Biochemist: The target is the medium/long-chain acyl-CoA thioesterase YigI from Planococcaceae.

Target sequence: MTTMKSVQQRFEESPFWQTLGLEYIHAEDGIAEIAFDYKKELNNVVGTMHGGVFMSALDTVMGIATHTLGFKDVITIQLETRFLKPVTHGRVKGLARIISQTRSTTIVEGRLYDEEDELVGFATGTFKGSN

Starting minibinder: QTALELIEELLAEAGDNAELIATLRRYRARYLEEIAQGNEGEVYRSPNGGKGLTEEQLKAFLRRMFRFYQESRRQQ

Backbone model:
Amino acid sequence: MTTMKSVQQRFEESPFWQTLGLEYIHAEDGIAEIAFDYKKELNNVVGTMHGGVFMSALDTVMGIATHTLGFKDVITIQLETRFLKPVTHGRVKGLARIISQTRSTTIVEGRLYDEEDELVGFATGTFKGSN
Amino acid sequence: QTALELIEELLAEAGDNAELIATLRRYRARYLEEIAQGNEGEVYRSPNGGKGLTEEQLKAFLRRMFRFYQESRRQQ
């Protein structure tokens, strides 16, 4: 019997996931959560967490939320991110929820919170699922 | 405080946010099923598989999810 990889296992085996140091927390029914620790190696030129890290974490957690609908594969069509506060230390938590869906297209919202649970980033995006 | 007690508190605070209420009710139902099975340590397991949640992890997640839904509602 061939063992099927869970969505969690597929993400955790990804080099990108491992490079960012992401942690899978929970995903169910259109909702997902991940976490990761701030790394100074991923700073922008002014010494705070790079905007690309915000976008990458949000894209990831929003994609995981979309996977809870049962799609084998999910790809990002569009992502719009707002950067609200800098991050310079500690654990970051990312949450996503599905706003609406059609057959294969899903609109998703994501938010990032810092160690102090302050909202530091927010995104909306469009994701396409396939089987 | 148990995750059940937290869920009831959050339901009382959810107002007329129907999506949040429905979501909290789903977590409540699943939590009660897991507790009825007598699992120790991990009190909630997602149907997607993966690692289960401890009582404290579930409560922390529920508080963040609740806040997320309330903030999303303000954007309408």
């Amino acid at each position: 019997m061939t063992t099927m990889k869970s969505v969690q296992q597929r993400f955790e085996e990804s080099p990108f996931w491992q490079t960012l140091g992401l942690e899978y927390i929970h995903a169910e029914d259109g909702i997902a959560e991940i976490a990761f620790d701030y790394k100074k190696e991923l700073n922008n030129v002014v010494g705070t967490m790079h905007g690309g890290v915000f976008m990458s974490a949000l894209d990831t957690v929003m994609g995981i939320a979309t996977h809870t609908l049962g799609f084998k594969d999910v790809i990002t069509i569009q992502l719009e991110t707002r950067f609200l506060k800098p991050v310079t230390h500690g654990r970051v938590k990312g949450l996503a929820r599905i706003i609406s869906q059609t057959r294969s297209t899903t609109i998703v919202e994501g938010r990032l919170y810092d160690e102090e649970d302050e909202l530091v980033g927010f995104a909306t995006g469009t994701f396409k699922g396939s089987n | 405080q148990t995750a059940l007690e937290l869920i009831e508190e959050l339901l009382a605070e959810a107002g007329d946010n129907a999506e949040l209420i429905a979501t909290l009710r789903r977590y409540r139902a699943r939590y009660l099923e897991e507790i009825a099975q007598g699992n120790e340590g991990e009190v909630y397991r997602s149907p997607n598989g993966g690692k289960g949640l401890t009582e404290e992890q579930l409560k922390a997640f529920l508080r963040r999810m609740f806040r997320f839904y309330q903030e999303s509602r303000r954007q309408q």

Structural biologist: All structures and binding changes here are computational predictions, not experimental observations.

Biochemist: What does F68→Q, in the binder's third helix, do?

Structural biologist: It is predicted to weaken binding. The phenylalanine lies across the target's strands, touching L95, A96, R97, E109 and R111. Glutamine hydrogen-bonds to the L95 backbone but reaches only L95 and R111, suggesting that broad coverage matters more here. The starting design remains the current lead.

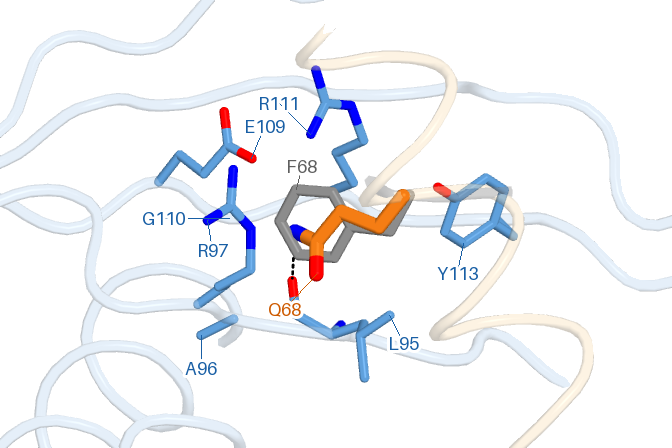
F68→Q near target L95, R97 and R111, with the old side chain gray, the new one orange and target residues blue. Throughout, dashed lines are the polar contacts of just the one model drawn; the discussion ignores those that don't recur across predictions.

Biochemist: And E71→D, a turn further along?

Structural biologist: This mutant is predicted to bind better and becomes the current lead. The shorter acid keeps the hydrogen bond to target Y113 and rests against target R111, but loses the salt bridge to it. Those contacts don't readily explain the gain.

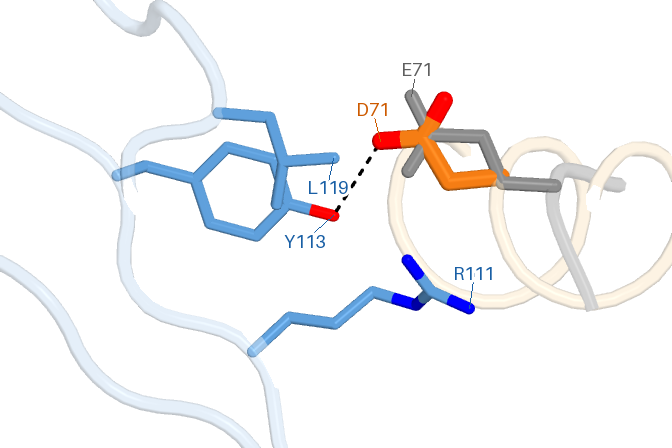
E71→D beside target R111, Y113 and L119.

Biochemist: What about Q57→R, earlier in that helix?

Structural biologist: Predicted binding is essentially unchanged, so Q57 stays. Glutamine has no lasting target contact, whereas arginine forms a salt bridge with target E23 but also approaches target R91. Attraction and repulsion may cancel.

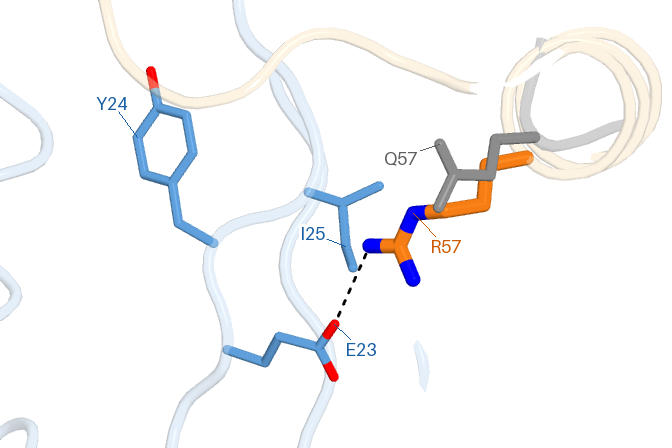
Q57→R with target E23, Y24 and I25.

Biochemist: How does N48→F, in the loop between the binder's strands, fare?

Structural biologist: The modelled interaction gets stronger, and the mutation is carried forward. In the current lead, asparagine has no consistent partner. Phenylalanine nestles against target A27 and the helical residues V7, H67 and T68, probably burying surface that the small amide leaves exposed.

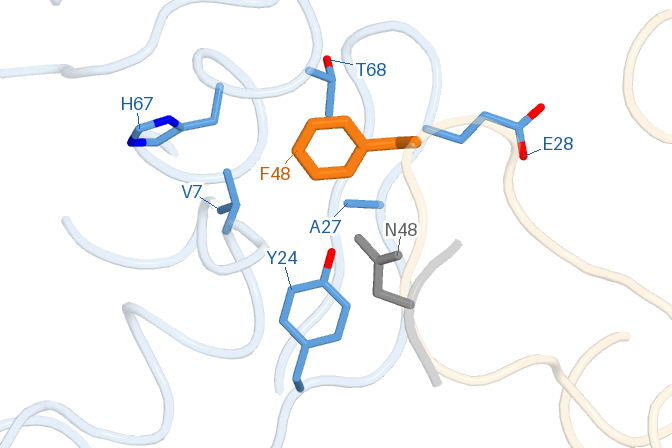
N48→F near target V7, A27, H67 and T68, with the old binder overlaid on the new pose.

Biochemist: And S46→K, in the binder's first strand?

Structural biologist: Predicted binding is reduced, so serine stays. Its hydrogen bond to the backbone of target A27 gives way to one with I25, with lysine lying along target Y24. Binder Y27 also loses contact with target E28, and the binder's K51 backbone loses its bond to target Q8. The longer side chain may unsettle its neighbours.

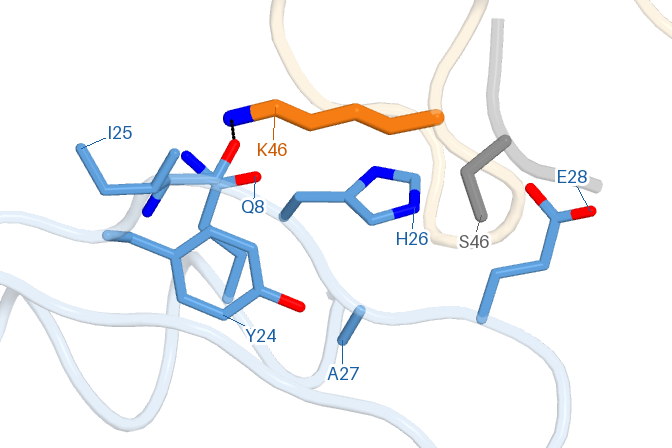
S46→K alongside target Y24, I25 and A27.

Biochemist: What happens with Y44→N, on the same strand?

Structural biologist: It is predicted to bind far worse and is dropped. Tyrosine leans against target H26 and E28 and hydrogen-bonds to E28, while asparagine seems too short to engage either. The bonds from binder S46 to target A27 and binder K51 to target Q8 also disappear.

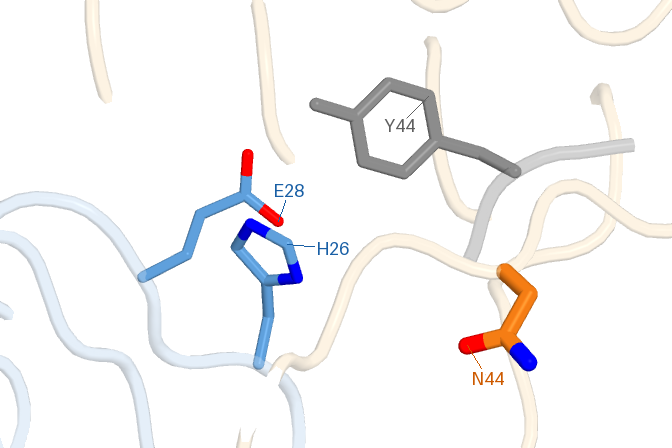
Y44→N facing target H26 and E28.

Biochemist: What about Y27→H, in the binder's second helix?

Structural biologist: The modelled interaction gets much weaker, so Y27 is retained. Tyrosine contacts target H26 and E28 and hydrogen-bonds to H26; histidine offers only a hydrogen bond to E28. Binder M65 gains contact with target I31, but the K51 bond to target Q8 goes. The larger ring apparently fits this patch better.

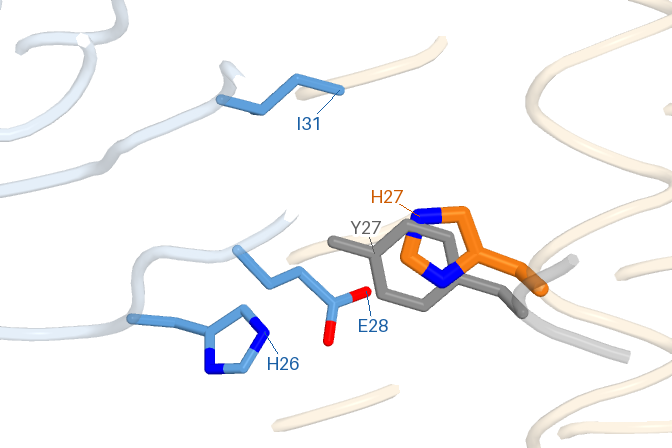
Y27→H near target H26, E28 and I31.

Biochemist: And R67→P, in the third helix?

Structural biologist: That is predicted to impair binding severely and is set aside. Arginine lies against target Y113 and bonds to the backbone of target D117, whereas proline only grazes target R111. Binder D71 gains a salt bridge to R111 but loses its bond to Y113, and binder S72 loses one to target R97. Proline lacks a backbone NH, so it may also distort the helix.

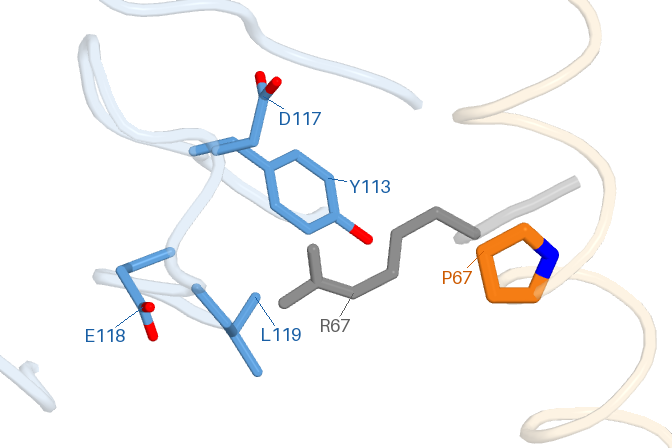
R67→P beside target Y113 and D117.

Biochemist: What does L53→Q do in the binder's second strand?

Structural biologist: Predicted binding is sharply reduced, and leucine stays. Its nonpolar contact with target H26 becomes a hydrogen bond, while the backbone bond to target Q8 shifts from binder K51 to G50. Covering the histidine ring here is probably worth more than bonding to it.

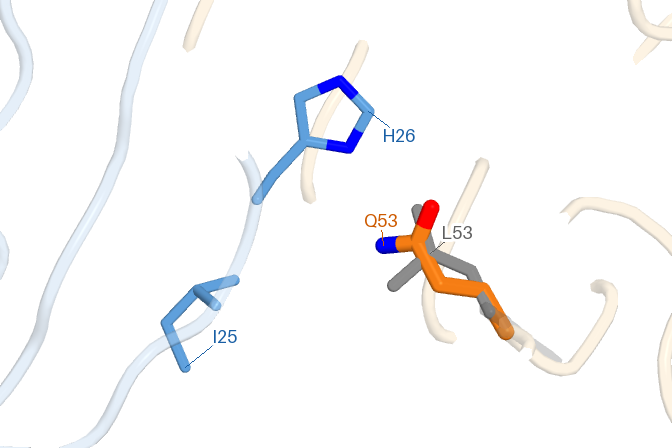
L53→Q with target I25 and H26.

Biochemist: How about G49→D, in the loop between the strands?

Structural biologist: It is predicted to improve binding and joins the current lead. Glycine has no stable contact, while aspartate hydrogen-bonds to target Y24. Binder F48 now also touches target E28, and binder K51 settles against target Y24 and I25. These gains seem to outweigh losing K51's bond to target Q8 and binder Y69's contact with target I31.

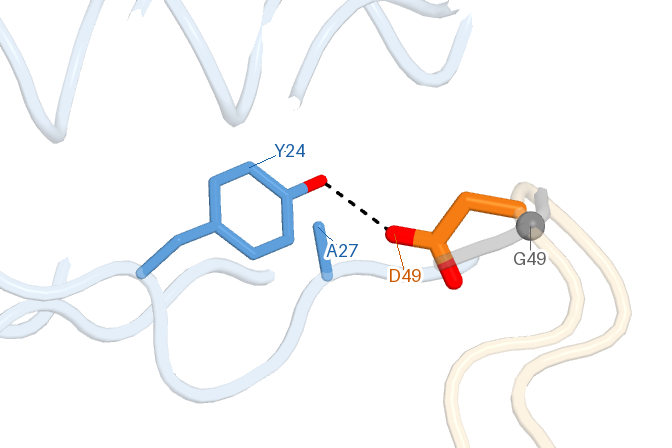
G49→D near target Y24 and A27.

Biochemist: And D49→M at that same position?

Structural biologist: This mutant is predicted to bind much worse, so aspartate remains. Methionine spreads over target Y24, I25 and H26 but gives up the side-chain hydrogen bond. Although the loop gains backbone bonds to target Y24 and Q8, binder Y27, P47 and F48 all lose contact with target E28, and only S46 gains it. The loop may sit less favorably.

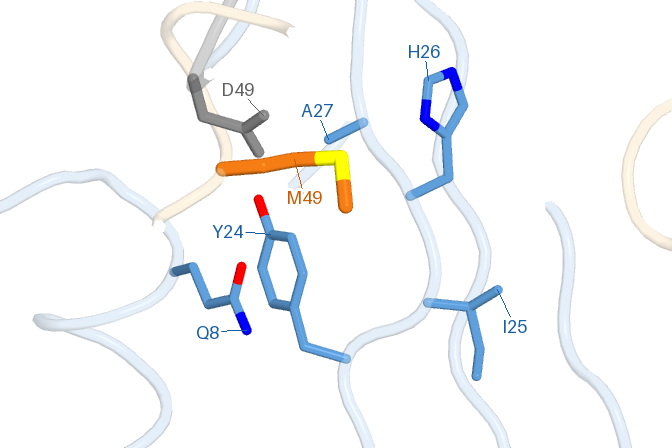
D49→M alongside target Y24, I25 and H26.

Biochemist: What comes of R26→H, in the binder's second helix?

Structural biologist: The modelled interaction stays about the same, and arginine is kept. Its salt bridge to target D29 is exchanged for histidine's contacts with target E28 and D29, including a hydrogen bond to E28. It looks like an even trade.

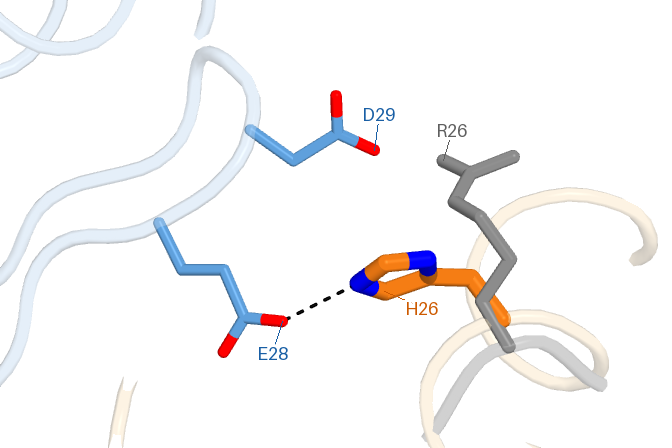
Binder R26→H beside target E28 and D29.

Biochemist: And N17→D, in the loop before that helix?

Structural biologist: Predicted binding hardly moves, which fits with neither residue making a persistent target contact. The current lead stands.

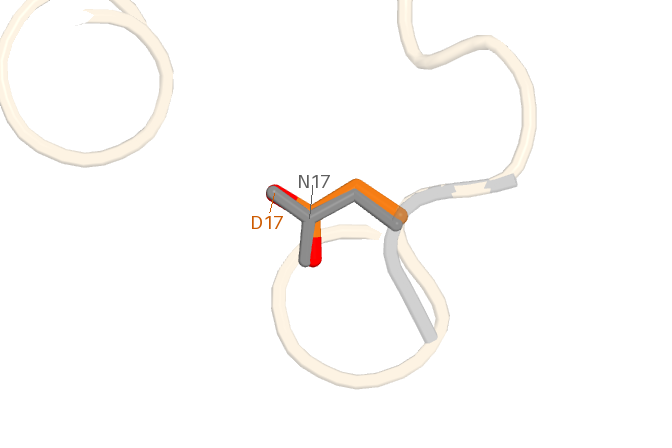
N17→D, with no target residue near enough to show.

Biochemist: What does D71→G do in the third helix?

Structural biologist: It is predicted to weaken binding, so D71 stays. Glycine loses the hydrogen bond to target Y113 and only brushes target R111; it may loosen the helix too. Aspartate's advantage over glutamate therefore doesn't seem to mean that smaller is always better.

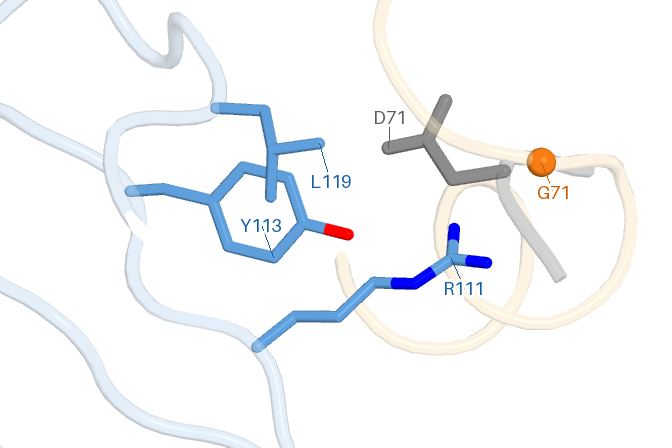
D71→G with target R111, Y113 and L119.

Biochemist: How does R64→I, in the same helix, compare?

Structural biologist: It is predicted to bind about as well and isn't adopted. Arginine forms a salt bridge with target E33 and touches K93 and L95. Isoleucine instead sits against target L95 and Y113, so hydrophobic contact may make up for the lost charge pair.

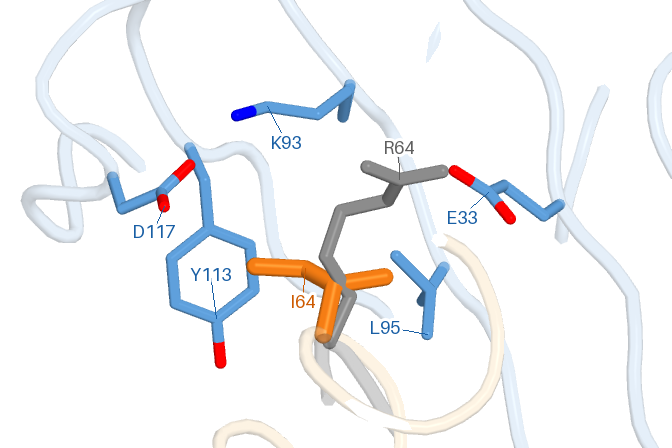
R64→I near target E33, K93, L95 and Y113.

Biochemist: What about D49→A, back in the loop between the strands?

Structural biologist: The modelled interaction gets far weaker, and aspartate is retained. Alanine only skims target S6, Q8 and Y24. Despite new loop backbone bonds to target Y24 and Q8, binder Y27 and F48 lose contact with target E28, and F48 also leaves target H67. Together with the methionine result, this suggests that aspartate's hydrogen bond helps position the loop.

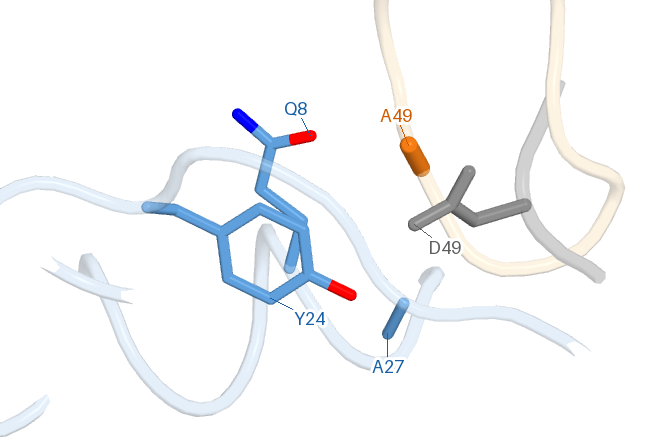
D49→A beside target Q8, Y24 and A27.

Biochemist: And K51→R, in the binder's second strand?

Structural biologist: Predicted binding is effectively unchanged, so lysine stays. It lies against target Y24 and I25; arginine keeps the Y24 contact and hydrogen-bonds to both backbones. Those bonds may merely repay the cost of displacing water.

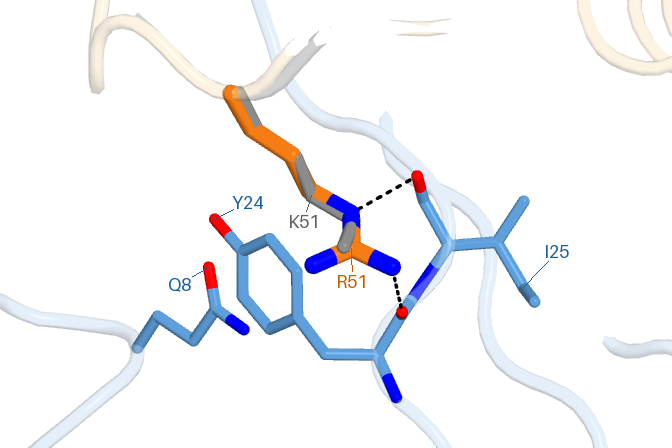
K51→R with target Q8, Y24 and I25.

Biochemist: Which design comes out best overall?

Structural biologist: The one carrying N48→F, G49→D and E71→D. It is predicted to bind far better than the starting design, with a confidently modelled interface.

Final sequence: QTALELIEELLAEAGDNAELIATLRRYRARYLEEIAQGNEGEVYRSPFDGKGLTEEQLKAFLRRMFRFYQDSRRQQ

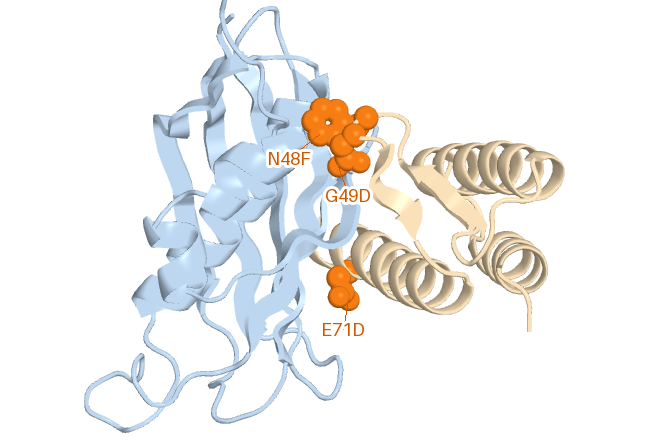
The final complex, with the target pale blue, the binder pale orange and the changed side chains as orange spheres.

Biochemist: So what does this target want from a binder?

Structural biologist: The predictions favor surrounding target H26 and E28 with binder tyrosines at 27 and 44, with leucine at 53 also covering H26. In the binder's loop, they favor an aromatic ring at 48 that reaches the target's helices, and aspartate at 49 to bond with target Y24. Along the third helix, they favor phenylalanine at 68 across the target's strands, with arginine at 67 and aspartate at 71 engaging target Y113.

Binder positions 17, 26, 51, 57 and 64 tolerate the substitutions tried. The predictions argue against proline at 67, glycine at 71, lysine at 46, and methionine or alanine at 49. They also disfavor replacing the aromatic or hydrophobic side chains at 27, 44, 53 and 68 with more polar ones, even when that buys a new hydrogen bond.